Student: Which surface of the target, a FeoA family protein from Bacillaceae, does this nanobody cover?
Target: MQLYQCKGSTKCIIKKLPKACILQSLGICEGLNISVYSKAPFGGPVLIQAGRRKVALGKEVANNIMVEVV
Starting nanobody: QVQLQESGGGLVQTGGSLRLSCKASGRSFSSYEVAWSRQAPGKQREFVASISWNGRSTYYSGSVKGRFTVSRDNAKETVYLQMNDLKPEDSAVYYCAAYLPIRVLDDDDDLAYWGRGTQVTVSS

Here is the predicted structure of the unmutated complex.
């Protein structure tokens, strides 16, 4: 499923994502376990925990990241 | 940091058109994604439309697709929402928000910057 469609308080594994230098530099890659904390309402970014970092991903980015709910 | 102001709201008859503007001040928002949402009295706020920082990707809710068009002019630091074929159901306060596509957060960071809203009223 797309990351943007995840509900808050969801744990998932990244299955597919766009190739982007900033995602790579943050360690966001296939197989990473992440937690979805929340999503800003109404087209806003999704907030995730990726390793030690809280990262906000906008709608376009999160629509192009595919995850599997754990 | 980014301060947003909506404008262009008003009263219009069913079938009419309005163009809303969302303008940034203080800083450029040319690297920000922008989203429009709306809230009618007694209803939950809902997503309307959004546009990527470079204007190449747009997204619409099903209720407005085909009638509304989001666009941006980064030279003017402005995002527009063209609303055509307006219906009474479109009456609401319309808000814009801006956010970076990818942002590493500190504990107290806001996820988005919001405008104060502009009222749109569609008479039957």
């Amino acid at each position: 499923m797309q990351l943007y469609q995840c509900k808050g308080s969801t744990k998932c594994i990244i299955k597919k994502l766009p190739k982007a230098c900033i995602l790579q530099s943050l360690g966001i890659c296939e197989g990473l376990n992440i937690s979805v904390y929340s999503k800003a309402p109404f087209g806003g970014p999704v907030l995730i925990q990726a390793g030690r970092r809280k990262v906000a991903l906008g709608k376009e980015v999160a629509n192009n990241i595919m995850v599997e709910v754990v | 940091q980014v301060q947003l102001q909506e404008s262009g709201g008003g009263l219009v008859q069913t079938g009419g058109s309005l163009r809303l503007s969302c303008k940034a001040s203080g800083r450029s928002f040319s690297s920000y994604e922008v989203a429009w949402s709306r809230q009618a009295p007694g209803k939950q706020r809902e997503f309307v439309a959004s546009i990527s920082w470079n204007g190449r990707s747009t997204y619409y809710s099903g209720s407005v697709k085909g009638r509304f068009t989001v666009s941006r002019d980064n030279a003017k630091e402005t995002v527009y929402l063209q609303m055509n074929d307006l219906k009474p159901e479109d009456s609401a306060v319309y808000y814009c928000a801006a956010y970076l596509p990818i942002r590493v957060l500190d504990d107290d960071d806001d996820l988005a910057y919001w405008g104060r809203g502009t009222q749109v009223t569609v008479s039957s």

Tutor: It covers the target's F42–P45 turn, the K54–A56 strand, and helical patches around I22 and E60, largely through CDR3. Numbering is sequential along each chain. All structures and binding effects here are computed, not measured.

Student: Is there any binding penalty from E33->S/I102->Y/L105->E?

Tutor: Yes, a large predicted one, with no reliable pose. In the starting design, CDR3's I102 nestles among the target's I22, L23, L57 and V61, while L105 touches target L47, K54 and A56. Glutamate may suit that greasy spot poorly, but the mutations, including CDR1's E33->S, can't be separated.

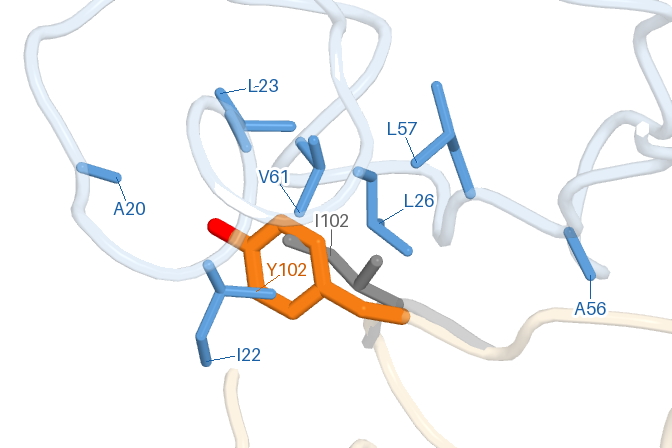
I102->Y near target I22, L23, L57 and V61, with the old side chain gray, the new orange and target residues blue. The close-ups each come from a single predicted structure, whose polar contacts are dashed; a bond that most other predictions lack is treated as absent in the text.

Student: Is the L100->S variant worth synthesizing for tighter binding?

Tutor: No, it is predicted to bind worse. Both side chains only graze target G58, so contacts don't explain it. Leucine might help shape CDR3.

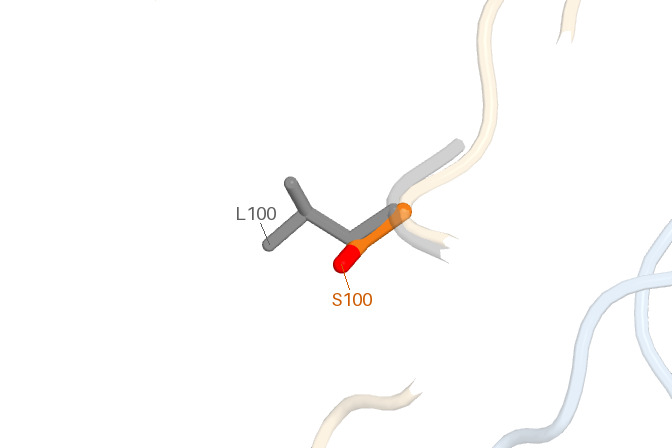
L100->S, with no target residue near enough to draw.

Student: Does I102->M bring stronger binding than the working design?

Tutor: No, predicted binding weakens and the pose becomes uncertain. Methionine is also hydrophobic, but its flexibility may make it settle less well into the target's I22 patch.

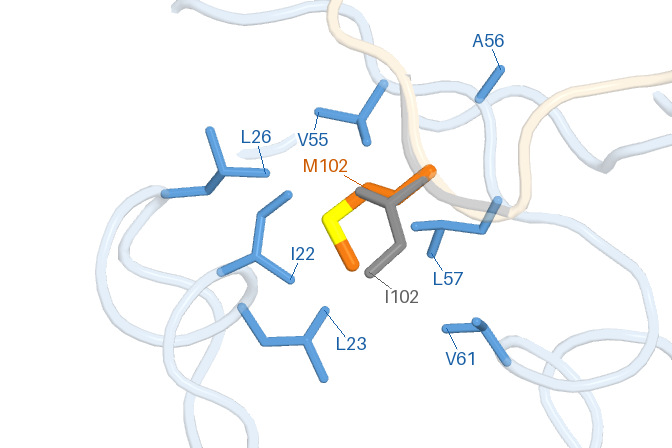
I102->M beside target I22, L23, L57 and V61.

Student: Does S57->D/Y99->W/A112->I cost anything?

Tutor: No predicted cost, and no bonus either. CDR2's S57 trades a hydrogen bond to target E60 for a like-charge encounter. In CDR3, W99 loses tyrosine's bond to the target's G43 backbone, while I112 newly reaches target P45. Gains and losses may cancel.

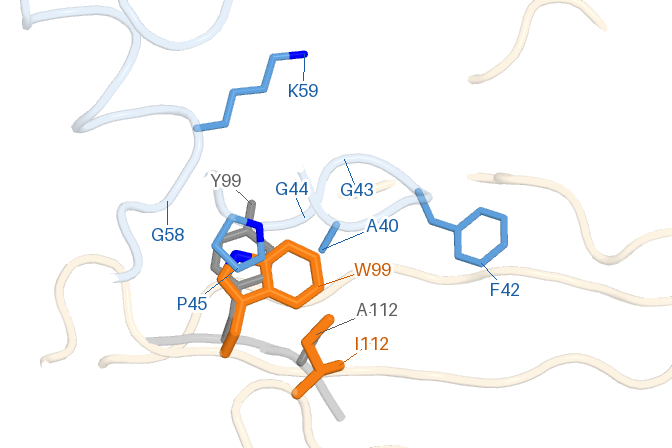
Y99->W/A112->I by target G43, G44 and P45.

Student: Would W53->S/Y59->W/R103->Q be worth making?

Tutor: Likely yes: predicted binding improves, and this becomes the working design. Binder position 53 has no steady contact either way, CDR2's W59 still rests against target K59 and E60, and CDR3's Q103 keeps the backbone bond to target A56. The broader ring may cover more surface, but no single mutation can be credited.

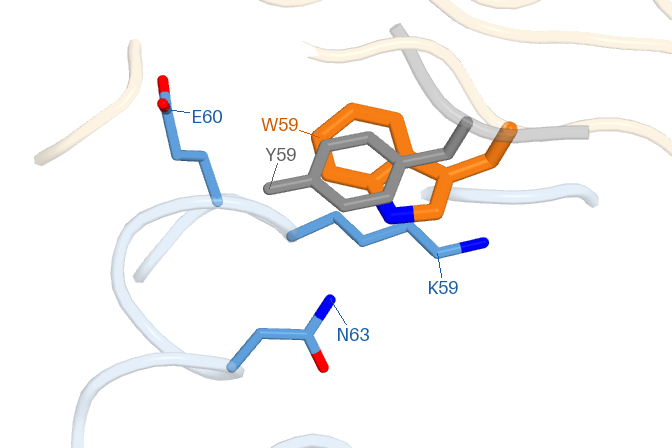
Y59->W beside target K59, E60 and N63.

Student: Does L100->Q/P101->M/I102->W strengthen binding?

Tutor: No, modelled binding weakens. Q100 remains peripheral and M101 keeps the backbone bond to target G58. But W102 retains only I22 from the target's hydrophobic patch, and binder V104 leaves target L26. Losing proline may also loosen the loop.

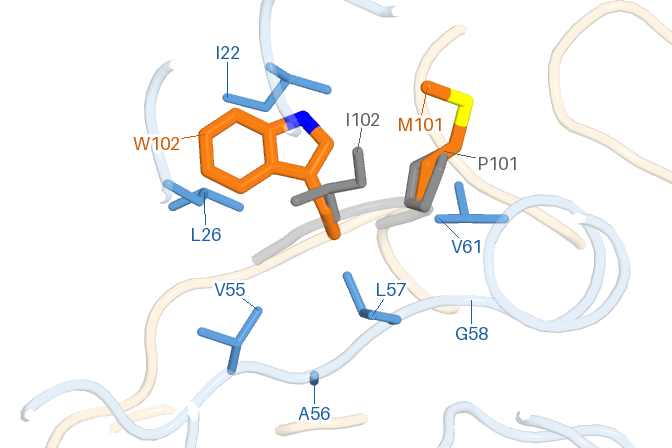
P101->M/I102->W near target I22, L26 and G58.

Student: Any penalty from Y99->T/I102->V/L105->V?

Tutor: None predicted, and no gain. T99 keeps target P45 but loses G44. V102 reaches the same patch as isoleucine, and V105 preserves the backbone bond to target K54 while touching L47. Smaller branched hydrophobes appear adequate at both sites.

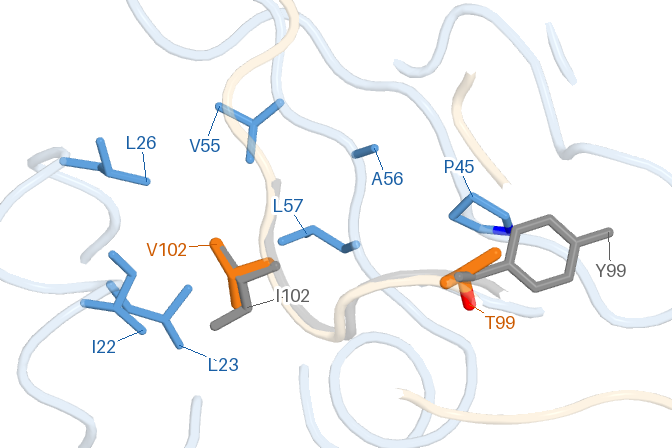
Y99->T/I102->V with target P45, I22, L23 and L57.

Student: Should I synthesize L111->S for tighter binding?

Tutor: Probably not; predicted binding looks unchanged. CDR3's L111 lies against target P45 and L47, which serine only brushes. Binder Y99 regains contacts with target G43 and G58, perhaps compensating.

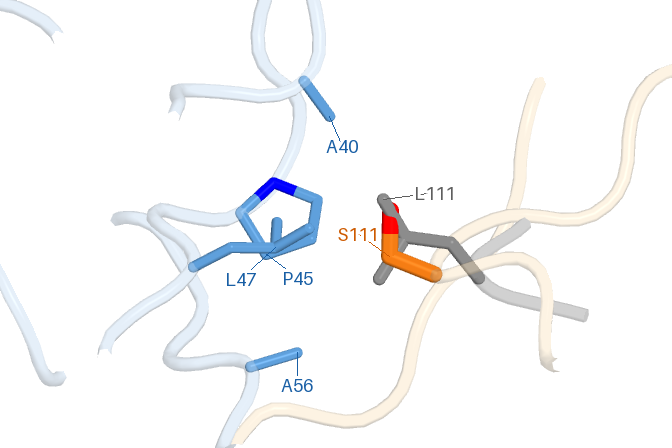
L111->S near target P45, L47 and A56.

Student: Does W59->I/I102->R bind more strongly?

Tutor: No, it is predicted to bind far worse, without a dependable pose. It removes the ring lying over target K59 and E60 and brings a charge to the hydrophobic I22 patch. Either could be responsible.

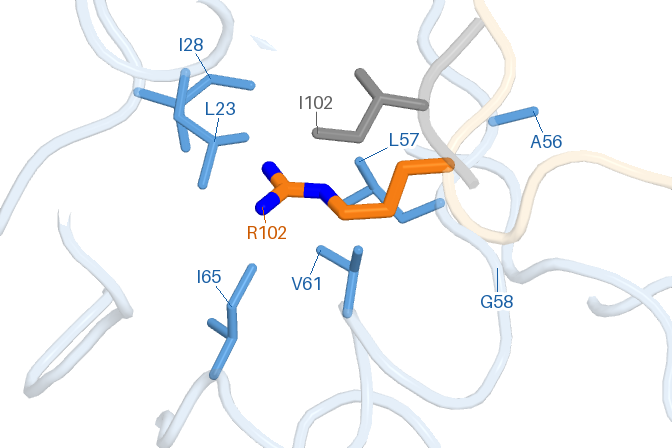
I102->R, overlaid on the earlier design's pose, near target L23, L57 and V61.

Student: Is there a penalty for I102->W alone?

Tutor: None in the prediction, and no bonus. Tryptophan again keeps only target I22, but binder E33 and S53 gain contacts with target E60, possibly offsetting that. Bulk at 102 can thus be tolerated, so the earlier loss probably involved L100->Q or P101->M.

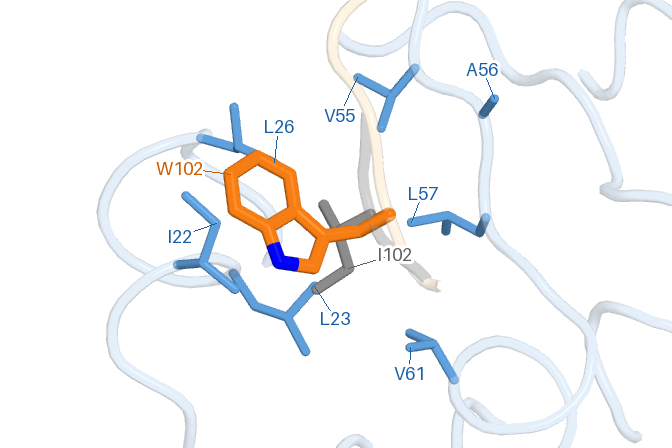
I102->W beside target I22, L23 and L57.

Student: Is W59->V/Q103->D worth making?

Tutor: No, predicted binding falls sharply and no pose is trustworthy. The ring over target K59 and E60 is gone again. Aspartate could in principle keep position 103's backbone bond to target A56, but its charge may carry a separate cost.

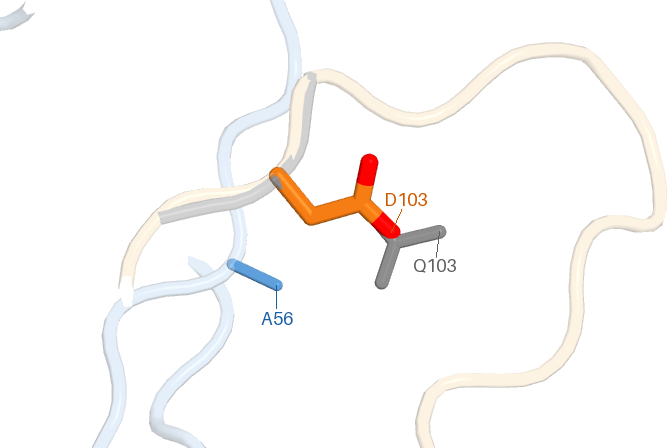
Q103->D next to target A56.

Student: Does Y99->F give stronger binding?

Tutor: Yes, stronger binding is predicted, and it becomes the working design. Phenylalanine keeps target G44 and P45 and adds G58. Binder E33 also meets target E60, and S53 hydrogen-bonds to it, though those contacts brought no net gain with I102->W. Tyrosine's hydroxyl had no steady bond in the previous working design, so shedding it may ease the ring's burial.

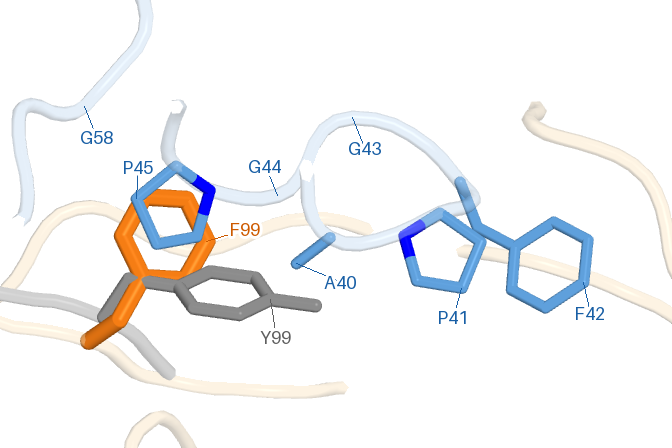
Y99->F among target G44, P45 and G58.

Student: Does L111->T carry a penalty?

Tutor: No, nor a bonus, by prediction. Threonine holds target L47 but loses P45. As with serine, shrinking this side chain seems tolerable.

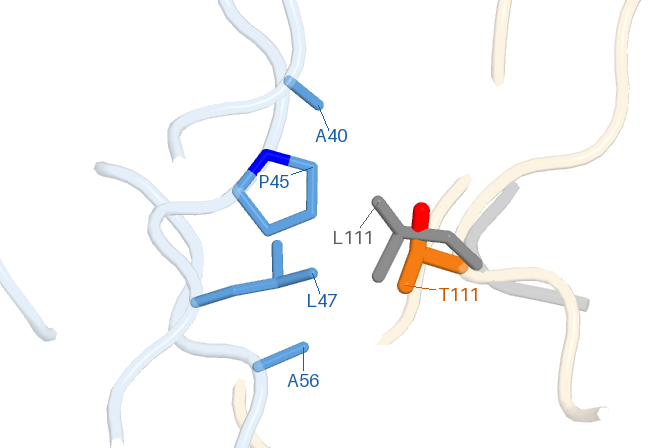
L111->T near target P45 and L47.

Student: Is E33->K/Q103->S/L105->W a candidate for synthesis?

Tutor: No, it is expected to bind far worse, and its placement is unresolved. Binder E33 hydrogen-bonds to the backbone of target K59 and E60, despite E60's like charge. Lysine couldn't accept such bonds, and W105 might crowd target K54 and A56. The share due to Q103->S is unknown.

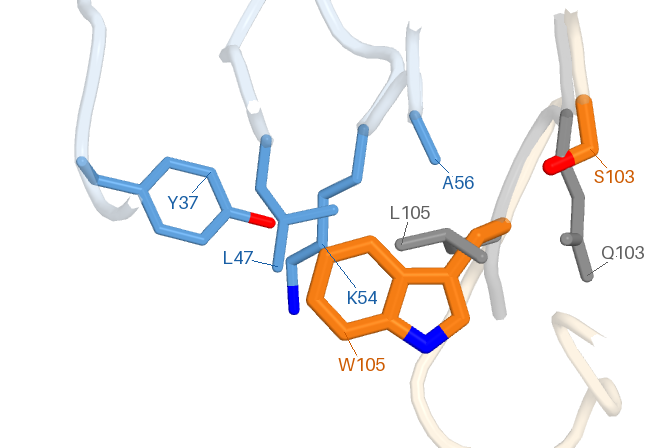
Q103->S/L105->W near target L47, K54 and A56.

Student: Does L100->F/P101->T tighten binding?

Tutor: No, computed binding weakens greatly. F100 still only skims target G58. T101 keeps the backbone bond there but shifts from target E60 to V61. Binder F99 loses target G58, and L111 loses P45, suggesting that the leucine–proline pair positions the rest of CDR3.

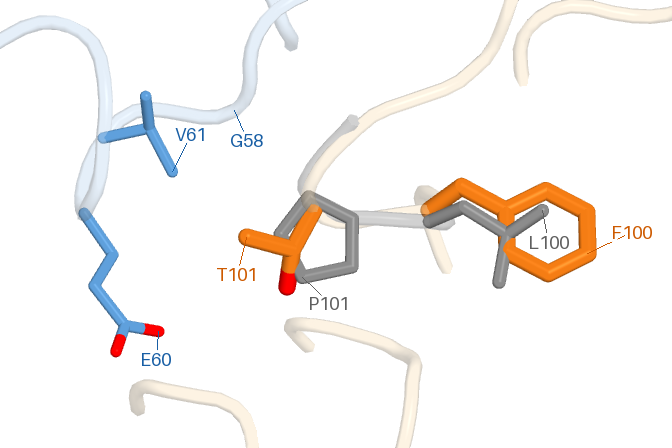
L100->F/P101->T by target G58, E60 and V61.

Student: Any cost to A35->F/S52->A/V104->L?

Tutor: Yes, a predicted penalty. CDR1's F35 gains contact with target F42, G43 and G44, and CDR2's A52 still touches target E60. CDR3's L104 swaps target L26 for R53. Giving up that hydrophobic partner, or crowding the turn, may outweigh the added contact.

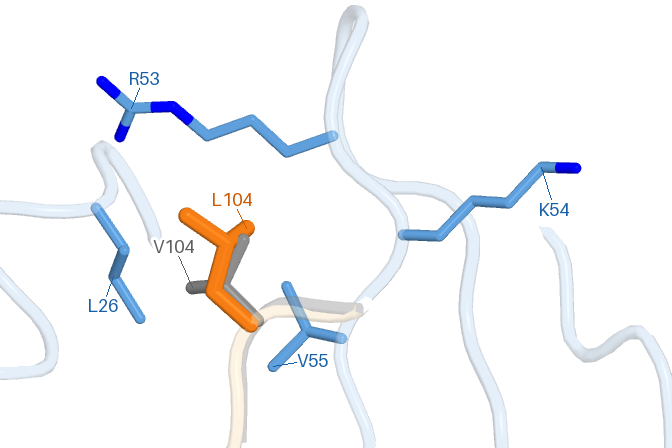
V104->L near target L26 and R53.

Student: Is W59->V/L105->G worth synthesizing?

Tutor: No, it is predicted to bind much worse, with no settled pose. Besides the lost ring, glycine removes the side chain touching target K54 and A56 and may loosen the backbone pairing there. Neither effect is isolated.

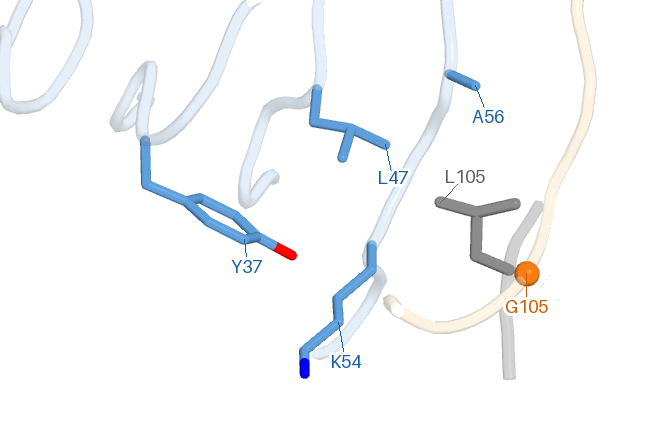
L105->G near target L47, K54 and A56.

Student: Does L111->F/A112->I bring stronger binding?

Tutor: Yes, predicted binding strengthens, and both mutations are kept. F111 retains target P45 and L47 and adds A56, while I112 reaches P45, which alanine didn't steadily touch. Together they plausibly bury more hydrophobic surface, though neither is tested alone.

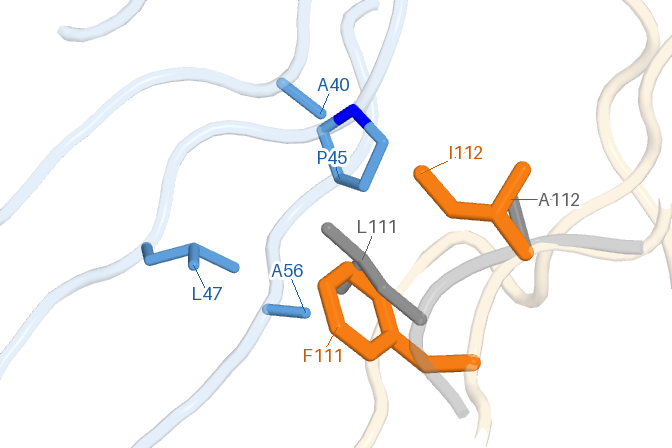
L111->F/A112->I against target P45, L47 and A56.

Student: Which design is best overall?

Tutor: This last one, carrying W53->S/Y59->W/Y99->F/R103->Q/L111->F/A112->I. It has a confidently modelled interface and is predicted to bind far better than the start.
Final nanobody: QVQLQESGGGLVQTGGSLRLSCKASGRSFSSYEVAWSRQAPGKQREFVASISSNGRSTWYSGSVKGRFTVSRDNAKETVYLQMNDLKPEDSAVYYCAAFLPIQVLDDDDDFIYWGRGTQVTVSS

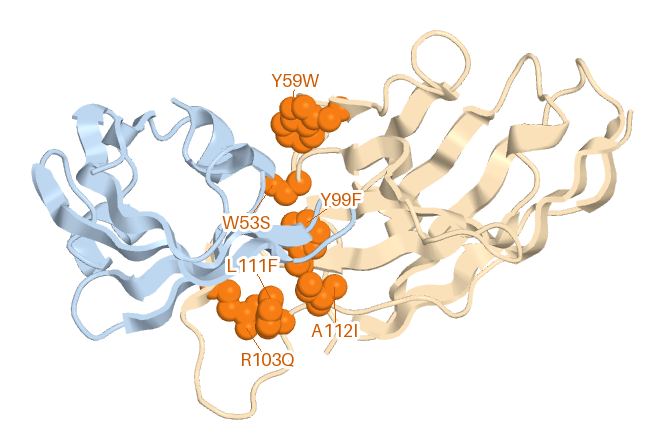
The final complex, with the target pale blue, the binder pale orange and side chains differing from the start as orange spheres.

Student: So what does this target want from a binder?

Tutor: The predictions favor a CDR3 whose backbone pairs with target G58, A56 and K54 through binder positions 101, 103 and 105, with L100 and P101 left intact. They favor compact hydrophobes at binder 102, 104 and 105, facing the target's I22 patch, L26 and the strand. Around target P45 they favor F99 and the F111/I112 pair, while the framework's S37, R45 and F47 hold target F42.

At target K59 and E60, they favor an aromatic at binder 59, with E33 and S53 supplying hydrogen bonds. They disfavor serine at 100 and methionine at 102. Charges at 102 or 105, glycine or tryptophan at 105, and replacing E33 or the ring at 59 also look risky, though that evidence comes only from combined mutations.